# A helical minibinder on an HxlR-type domain

The surface this binder covers is mostly helical: a leucine-rich stretch with cysteines and a tryptophan toward one end, bordered by charged side chains and loops. It belongs to an HTH hxlR-type domain-containing protein from Lentzea, and the sequence shown may be just one domain. All structures and binding outcomes here are computed, and none has been measured.

Target sequence: MTSLPYRIGDKWTAHVLRALHHDRRRFTELRAEIPVVTPKVLTETLRAMEREGTVTRTEYDENPPRVEYELTEQGHKLLGLLDLCCDWARENLVET

Starting binder, 64 residues: SNPHVDRAIAKMKALIKNNDKMSRDEKIAAFKEMLSEFQQSGDKSRFAQEVKDKLKAIIAALEQ

Predicted complex (target, then binder):
């Protein structure tokens, strides 16, 4: 059964942010943590996040070269604020 | 660092600290100030949009 394609930017940004929350990752590790993402969609998402300043890409001088992605300071701040807002809403918006 | 994002975080932390002392209208105003910070920041990142959408949803729920 074929997977349905996801729209770029609708779902994948949050998955990438959470996959990078605690540590930097290689591309293949990100794919392993985000099931059903295609290499093309993940590449486009990471490029967009890099342009937007929420992710940074680092290439290490090794043979072969190692490439890793990690959240920027701004990426961490945005994730932190979103989590605070979600936690507040969960605790406060179900009053009768 | 982005000063608008930093101010929004500070406002959220203050709201959490003062939550039991704030009226519903004061909470609405505080969340609108946070949303305004993101609107003024010019941050068009996909994740900043997720934060703005969450703030809008909270405000709408409080205004019900």

Each variant makes a replacement in the binder and is compared with the template, the best design so far.

## The cysteine and tryptophan end

With p.Lys54Val, predicted affinity is about the same, and the template keeps lysine. From binder helix 3, Lys54 lies against target Leu82, Cys85 and Cys86. The shorter valine retains Leu82 but exchanges the cysteines for target Tyr6, apparently an even trade.

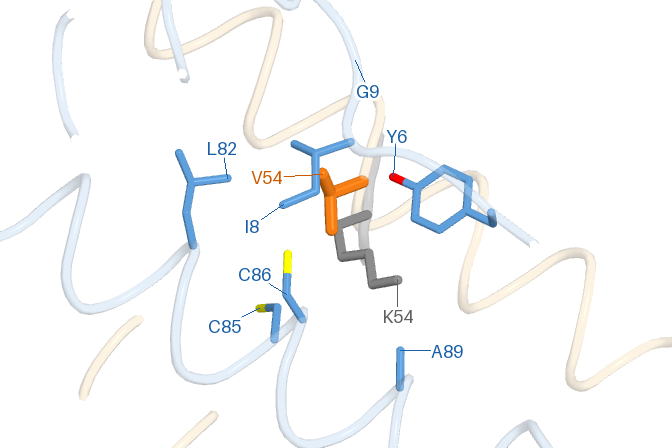
Binder p.Lys54Val near target Tyr6, Leu82, Cys85 and Cys86, with the old side chain gray, the new orange and target residues blue. Each close-up shows one of several predicted models, with close polar atoms joined by dashes; some don't hold up in repeat predictions, and the text doesn't count them.

The helix 1 variant p.Asn19His scores level with the template and is set aside. Asparagine and histidine both hydrogen-bond to target Trp88 and Asn92, so the ring seems to do the amide's job.

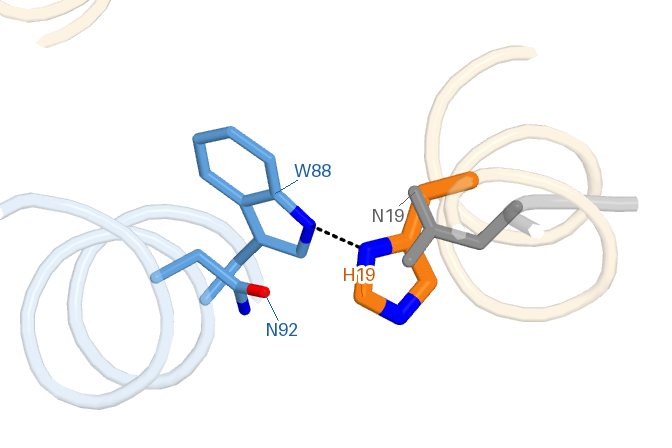
Binder p.Asn19His beside target Trp88 and Asn92.

## Along the leucine-rich helix

The variant p.Phe38Ile is predicted to bind more tightly and becomes the template. In helix 2, Phe38 touches target Leu78 and Leu81, whereas isoleucine reaches only Leu81. However, binder Ala48 now meets target Leu78, and binder Glu50 meets target Leu82. Removing the bulky ring may let helix 3 settle closer.

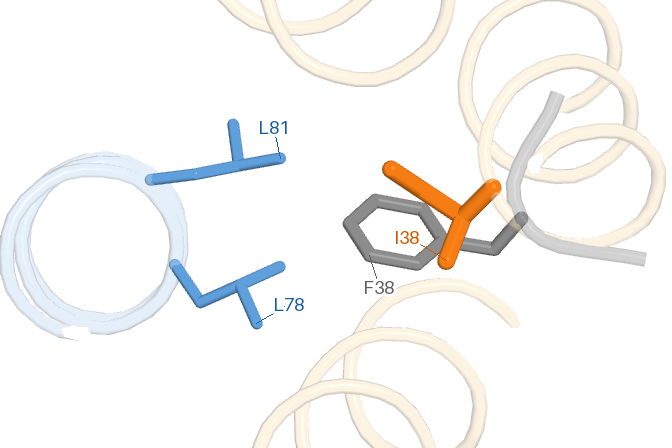
Binder p.Phe38Ile with target Leu78 and Leu81.

After p.Asp43Ile, the modelled interaction is essentially unchanged, so aspartate stays. This loop position swaps a hydrogen bond with target Gln74 for nonpolar contact with the same residue. Binder Ala48 and Val51 lose touch with target Leu78 and Leu82, respectively, at no evident net cost.

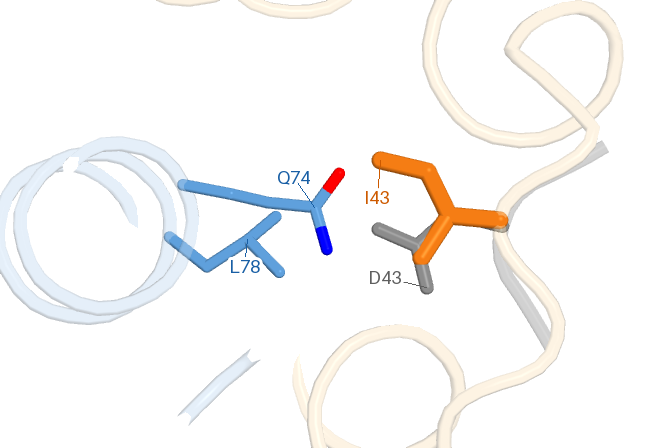
Binder p.Asp43Ile near target Gln74 and Leu78.

The replacement p.Val5Phe makes little difference to predicted affinity and is not kept. Val5, in helix 1, rests on target Leu78, and phenylalanine extends to Gln74 and Lys77 as well. The wider coverage may be offset by binder Val51 parting from target Leu82.

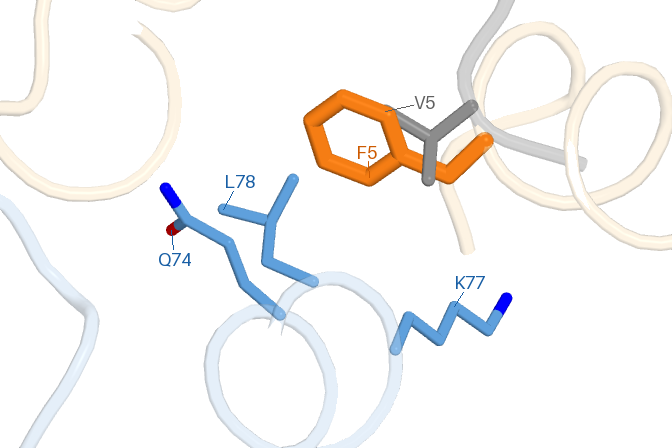
Binder p.Val5Phe with target Gln74, Lys77 and Leu78.

In the N-terminal loop, p.Asn2His scores about the same as the template, which stands. Asparagine only grazes target Gln74 and Lys77, while histidine lies against Glu73 and Gln74, and binder Val51 loses target Leu82. Extra contact with this polar rim seems to be worth little.

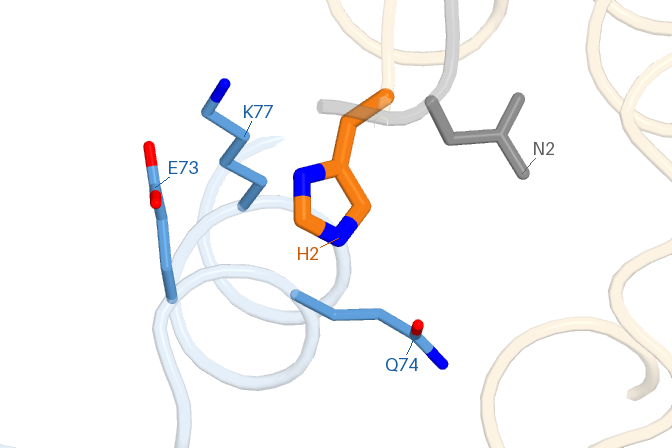
Binder p.Asn2His near target Glu73, Gln74 and Lys77.

Predicted binding holds steady with p.Leu15Ile, and leucine is retained. Either isomer leans from helix 1 onto target Trp88, suggesting that the broad indole ring is indifferent to where the side chain branches.

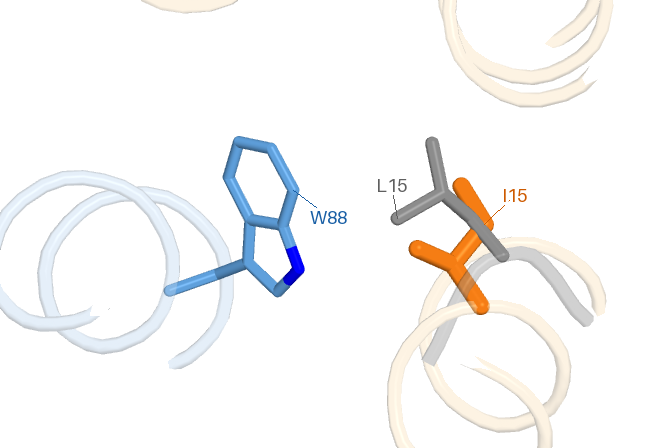
Binder p.Leu15Ile beside target Trp88.

## The margins of the site

The variant p.Ser45Leu is predicted to bind more weakly and is dropped. Both loop residues touch target Glu52, but with leucine, binder Ala48 and Val51 lose target Leu78 and Leu82. Those losses were tolerated with p.Asp43Ile, so a likelier cause is that a large nonpolar group suits this loop, or its acidic neighbor, poorly.

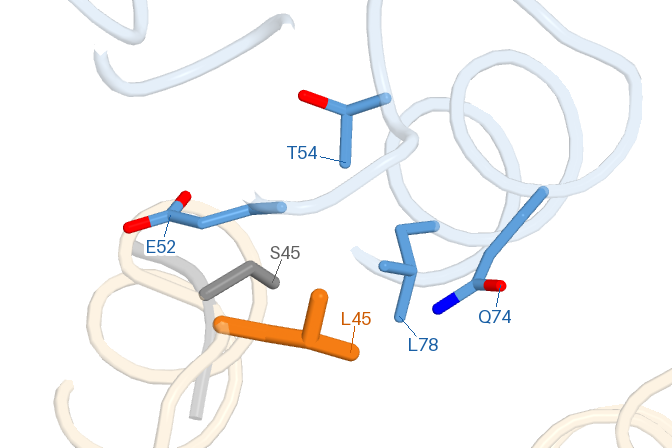
Binder p.Ser45Leu among target Glu52, Thr54, Gln74 and Leu78.

With p.Ile9Thr, the modelled interaction is about as strong as before, and isoleucine stays. Ile9 in helix 1 sits against target Lys77 and Leu81; the smaller, more polar threonine merely brushes these and Leu84. Binder Val51 also loses target Leu82. The contacts do not explain why this goes unpenalized.

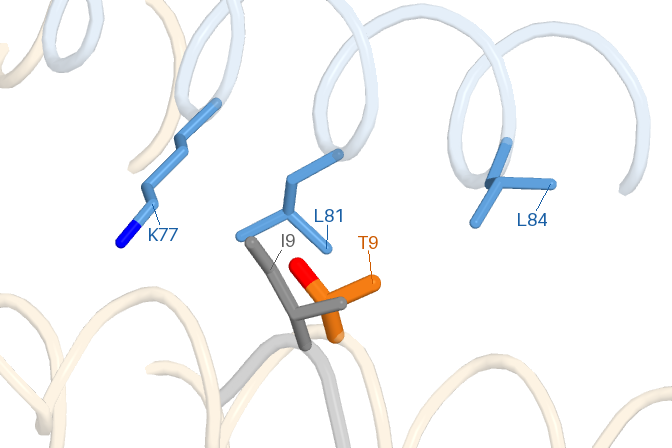
Binder p.Ile9Thr with target Lys77, Leu81 and Leu84.

Further along helix 1, p.Ile16Trp scores on a par with the template and is not adopted. Isoleucine touches target Leu84. Tryptophan adds a hydrogen bond to that residue's backbone and spreads over target Asp87, Trp88 and Glu91, while binder Glu50 loses target Leu82. A larger footprint need not raise predicted affinity.

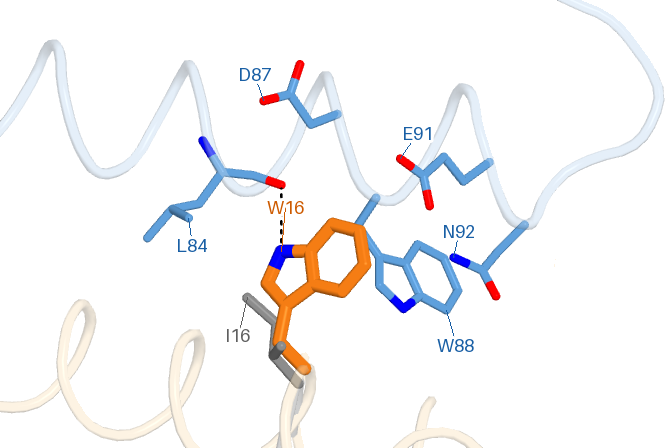
Binder p.Ile16Trp near target Leu84, Asp87, Trp88 and Glu91.

Predicted affinity is lower with p.Ser1Tyr, so serine remains. The terminal serine skims target Glu73 and Lys77, whereas tyrosine finds no stable partner. An exposed ring may be unfavorable here, but such faint contacts offer little explanation.

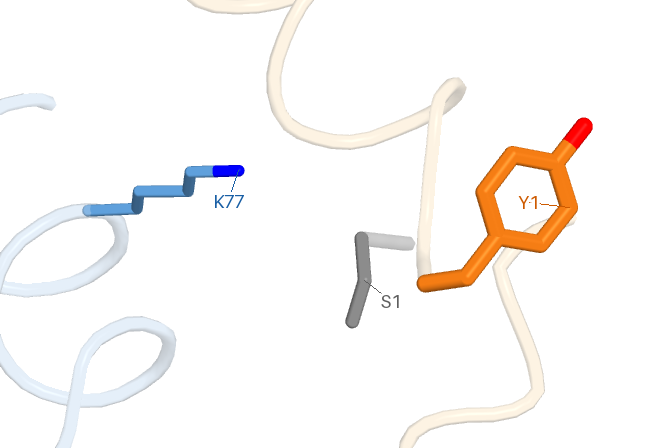
Binder p.Ser1Tyr with target Lys77.

## The central hydrophobic patch and its neighbors

The modelled interaction gets weaker with p.Ala48Leu, and the template keeps alanine. Ala48 in helix 3 fits against target Leu78, which the larger leucine hardly touches. Binder Ile38 also loses target Leu81, Asp43 its hydrogen bond to target Gln74, and Val51 its contact with target Leu82. The added bulk probably props the surfaces apart.

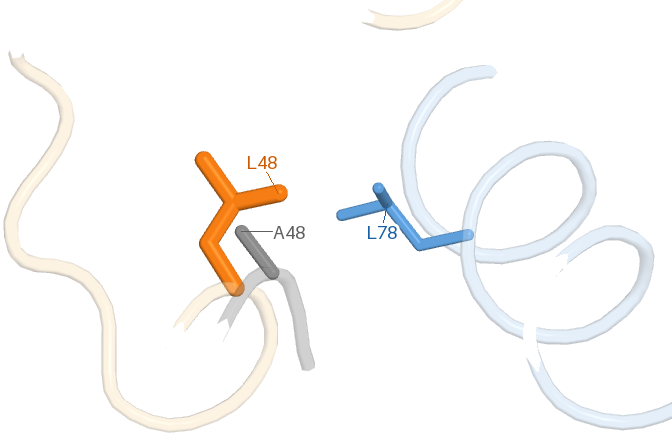
Binder p.Ala48Leu beside target Leu78.

Next door, p.Phe47Leu scores above the template and takes its place. Phenylalanine contacts target Thr13, Leu17, Met49, Thr54, Gly75 and Leu78. Leucine gives up Thr13 and Met49, keeps the rest and adds Leu79, although binder Ala48 loses target Leu78. A smaller aliphatic side chain may fit this largely nonpolar pocket better than a rigid ring.

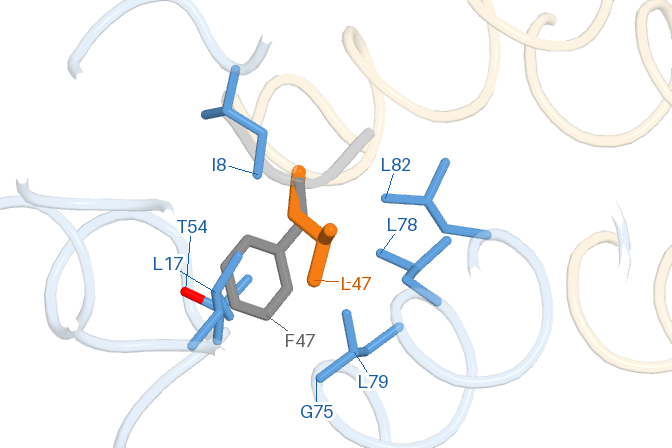
Binder p.Phe47Leu among target Leu17, Thr54, Gly75, Leu78 and Leu79.

Back in helix 1, p.Leu15Tyr leaves predicted affinity much as it was and is not carried forward. Tyrosine rests on target Trp88, as leucine does, while binder Glu50 loses target Leu82. This position appears to accept aromatic and aliphatic groups alike.

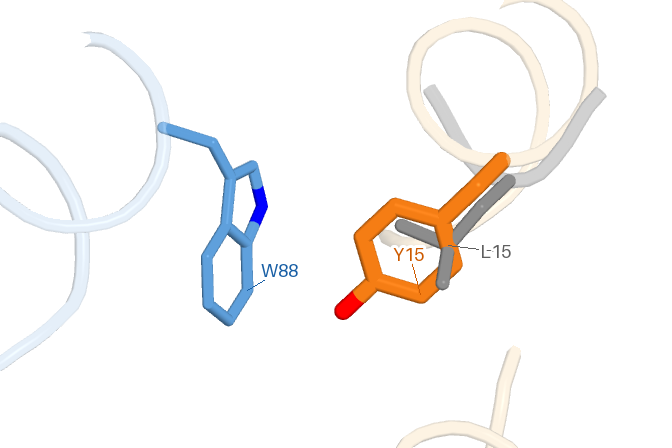
Binder p.Leu15Tyr with target Trp88.

With p.Glu50Met, the modelled interaction gets stronger, and this variant becomes the template. In helix 3, glutamate hydrogen-bonds to the backbone of target Arg7 and touches Arg7, Ile8 and Leu82. Methionine keeps Leu82 and turns to target Asp10 and Ala14. Binder Asp53 gains a salt bridge to target Arg7, while binder Arg46 loses its hydrogen bond to target Thr13 and its packing and salt bridge with target Glu52. A flexible, uncharged chain is plausibly easier to bury here than a carboxylate, though the rearranged polar contacts may also contribute.

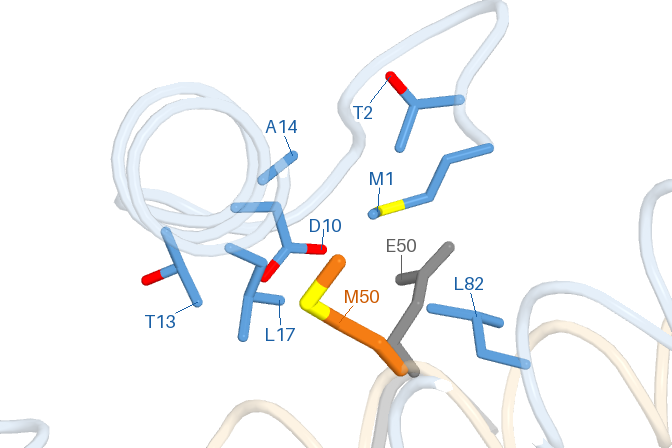
Binder p.Glu50Met near target Asp10, Thr13, Ala14 and Leu82.

## From the leucines toward the target's C terminus

The variant p.Met12Ile is predicted to bind about as tightly as the template, so methionine stays. From helix 1, Met12 spans target Leu81, Leu84, Cys85 and Trp88; isoleucine misses the tryptophan. Binder Val5 gains target Lys77, but binder Ile9, Asp53 and Lys54 lose target Leu81, Arg7 and Cys85, respectively. These contacts alone do not account for the even result.

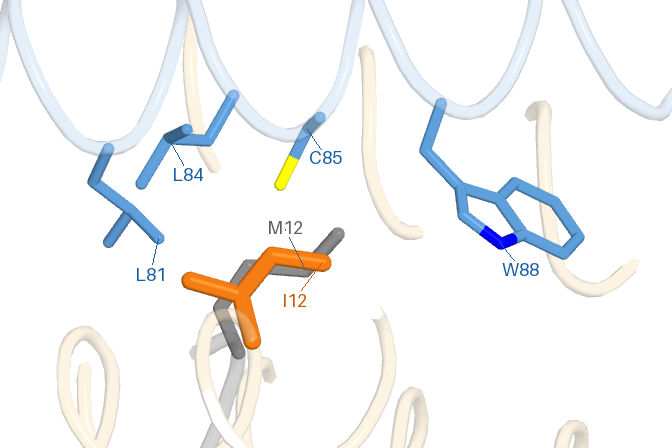
Binder p.Met12Ile with target Leu81, Leu84, Cys85 and Trp88.

No clear shift in predicted affinity follows p.Val51Asn, and valine is kept. Val51 in helix 3 nestles among target Leu78, Leu81 and Leu82. Asparagine still touches the latter pair and hydrogen-bonds to the backbone of Leu78 and Leu82, perhaps repaying the cost of burying an amide. Binder Arg46 regains its salt bridge with target Glu52, while binder Ile9 loses target Leu81.

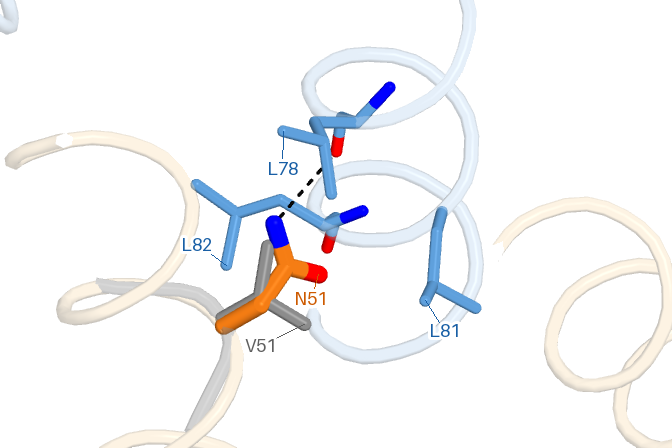
Binder p.Val51Asn among target Leu78, Leu81 and Leu82.

Near the end of helix 3, p.Ala61Gly scores alongside the template, which is retained. Alanine's methyl group meets target Leu93, glycine scarcely does, and binder Lys27 loses target Trp88. These peripheral contacts seem to contribute little.

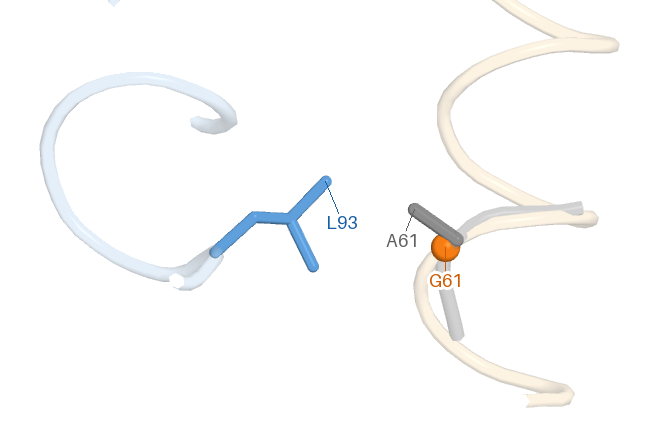
Binder p.Ala61Gly beside target Leu93.

## The interface as a whole

The best design carries p.Phe38Ile/p.Phe47Leu/p.Glu50Met. It scores far above the starting binder, and its interface is predicted with confidence.

Final sequence: SNPHVDRAIAKMKALIKNNDKMSRDEKIAAFKEMLSEIQQSGDKSRLAQMVKDKLKAIIAALEQ

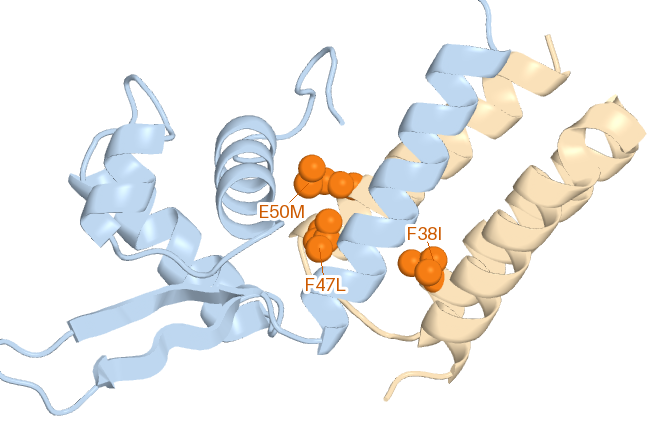
The final complex, with the target pale blue, the binder pale orange and side chains that differ from the start as orange spheres.

The predictions favor medium-sized, nonaromatic hydrophobic side chains at the center: binder Ile38 on target Leu81, binder Leu47 among target Leu17, Leu78 and Leu79, and binder Met50 between target Ala14 and Leu82. Binder Met12, Leu15, Phe31, Ile58 and Leu62 cover target Trp88, while binder Asp6, Arg46 and Asp53 form salt bridges with target Lys77, Asp10 and Arg7, respectively. Of these supporting positions, only 12 and 15 were varied, and both tolerate the alternatives tried.

The models also favor keeping binder Ser1, Ser45 and Ala48 small, and they give no clear reward for larger rings at binder positions 2, 5 or 16. What this target appears to want is a close aliphatic fit over its leucines, without added bulk at the binder's N terminus or around the start of helix 3.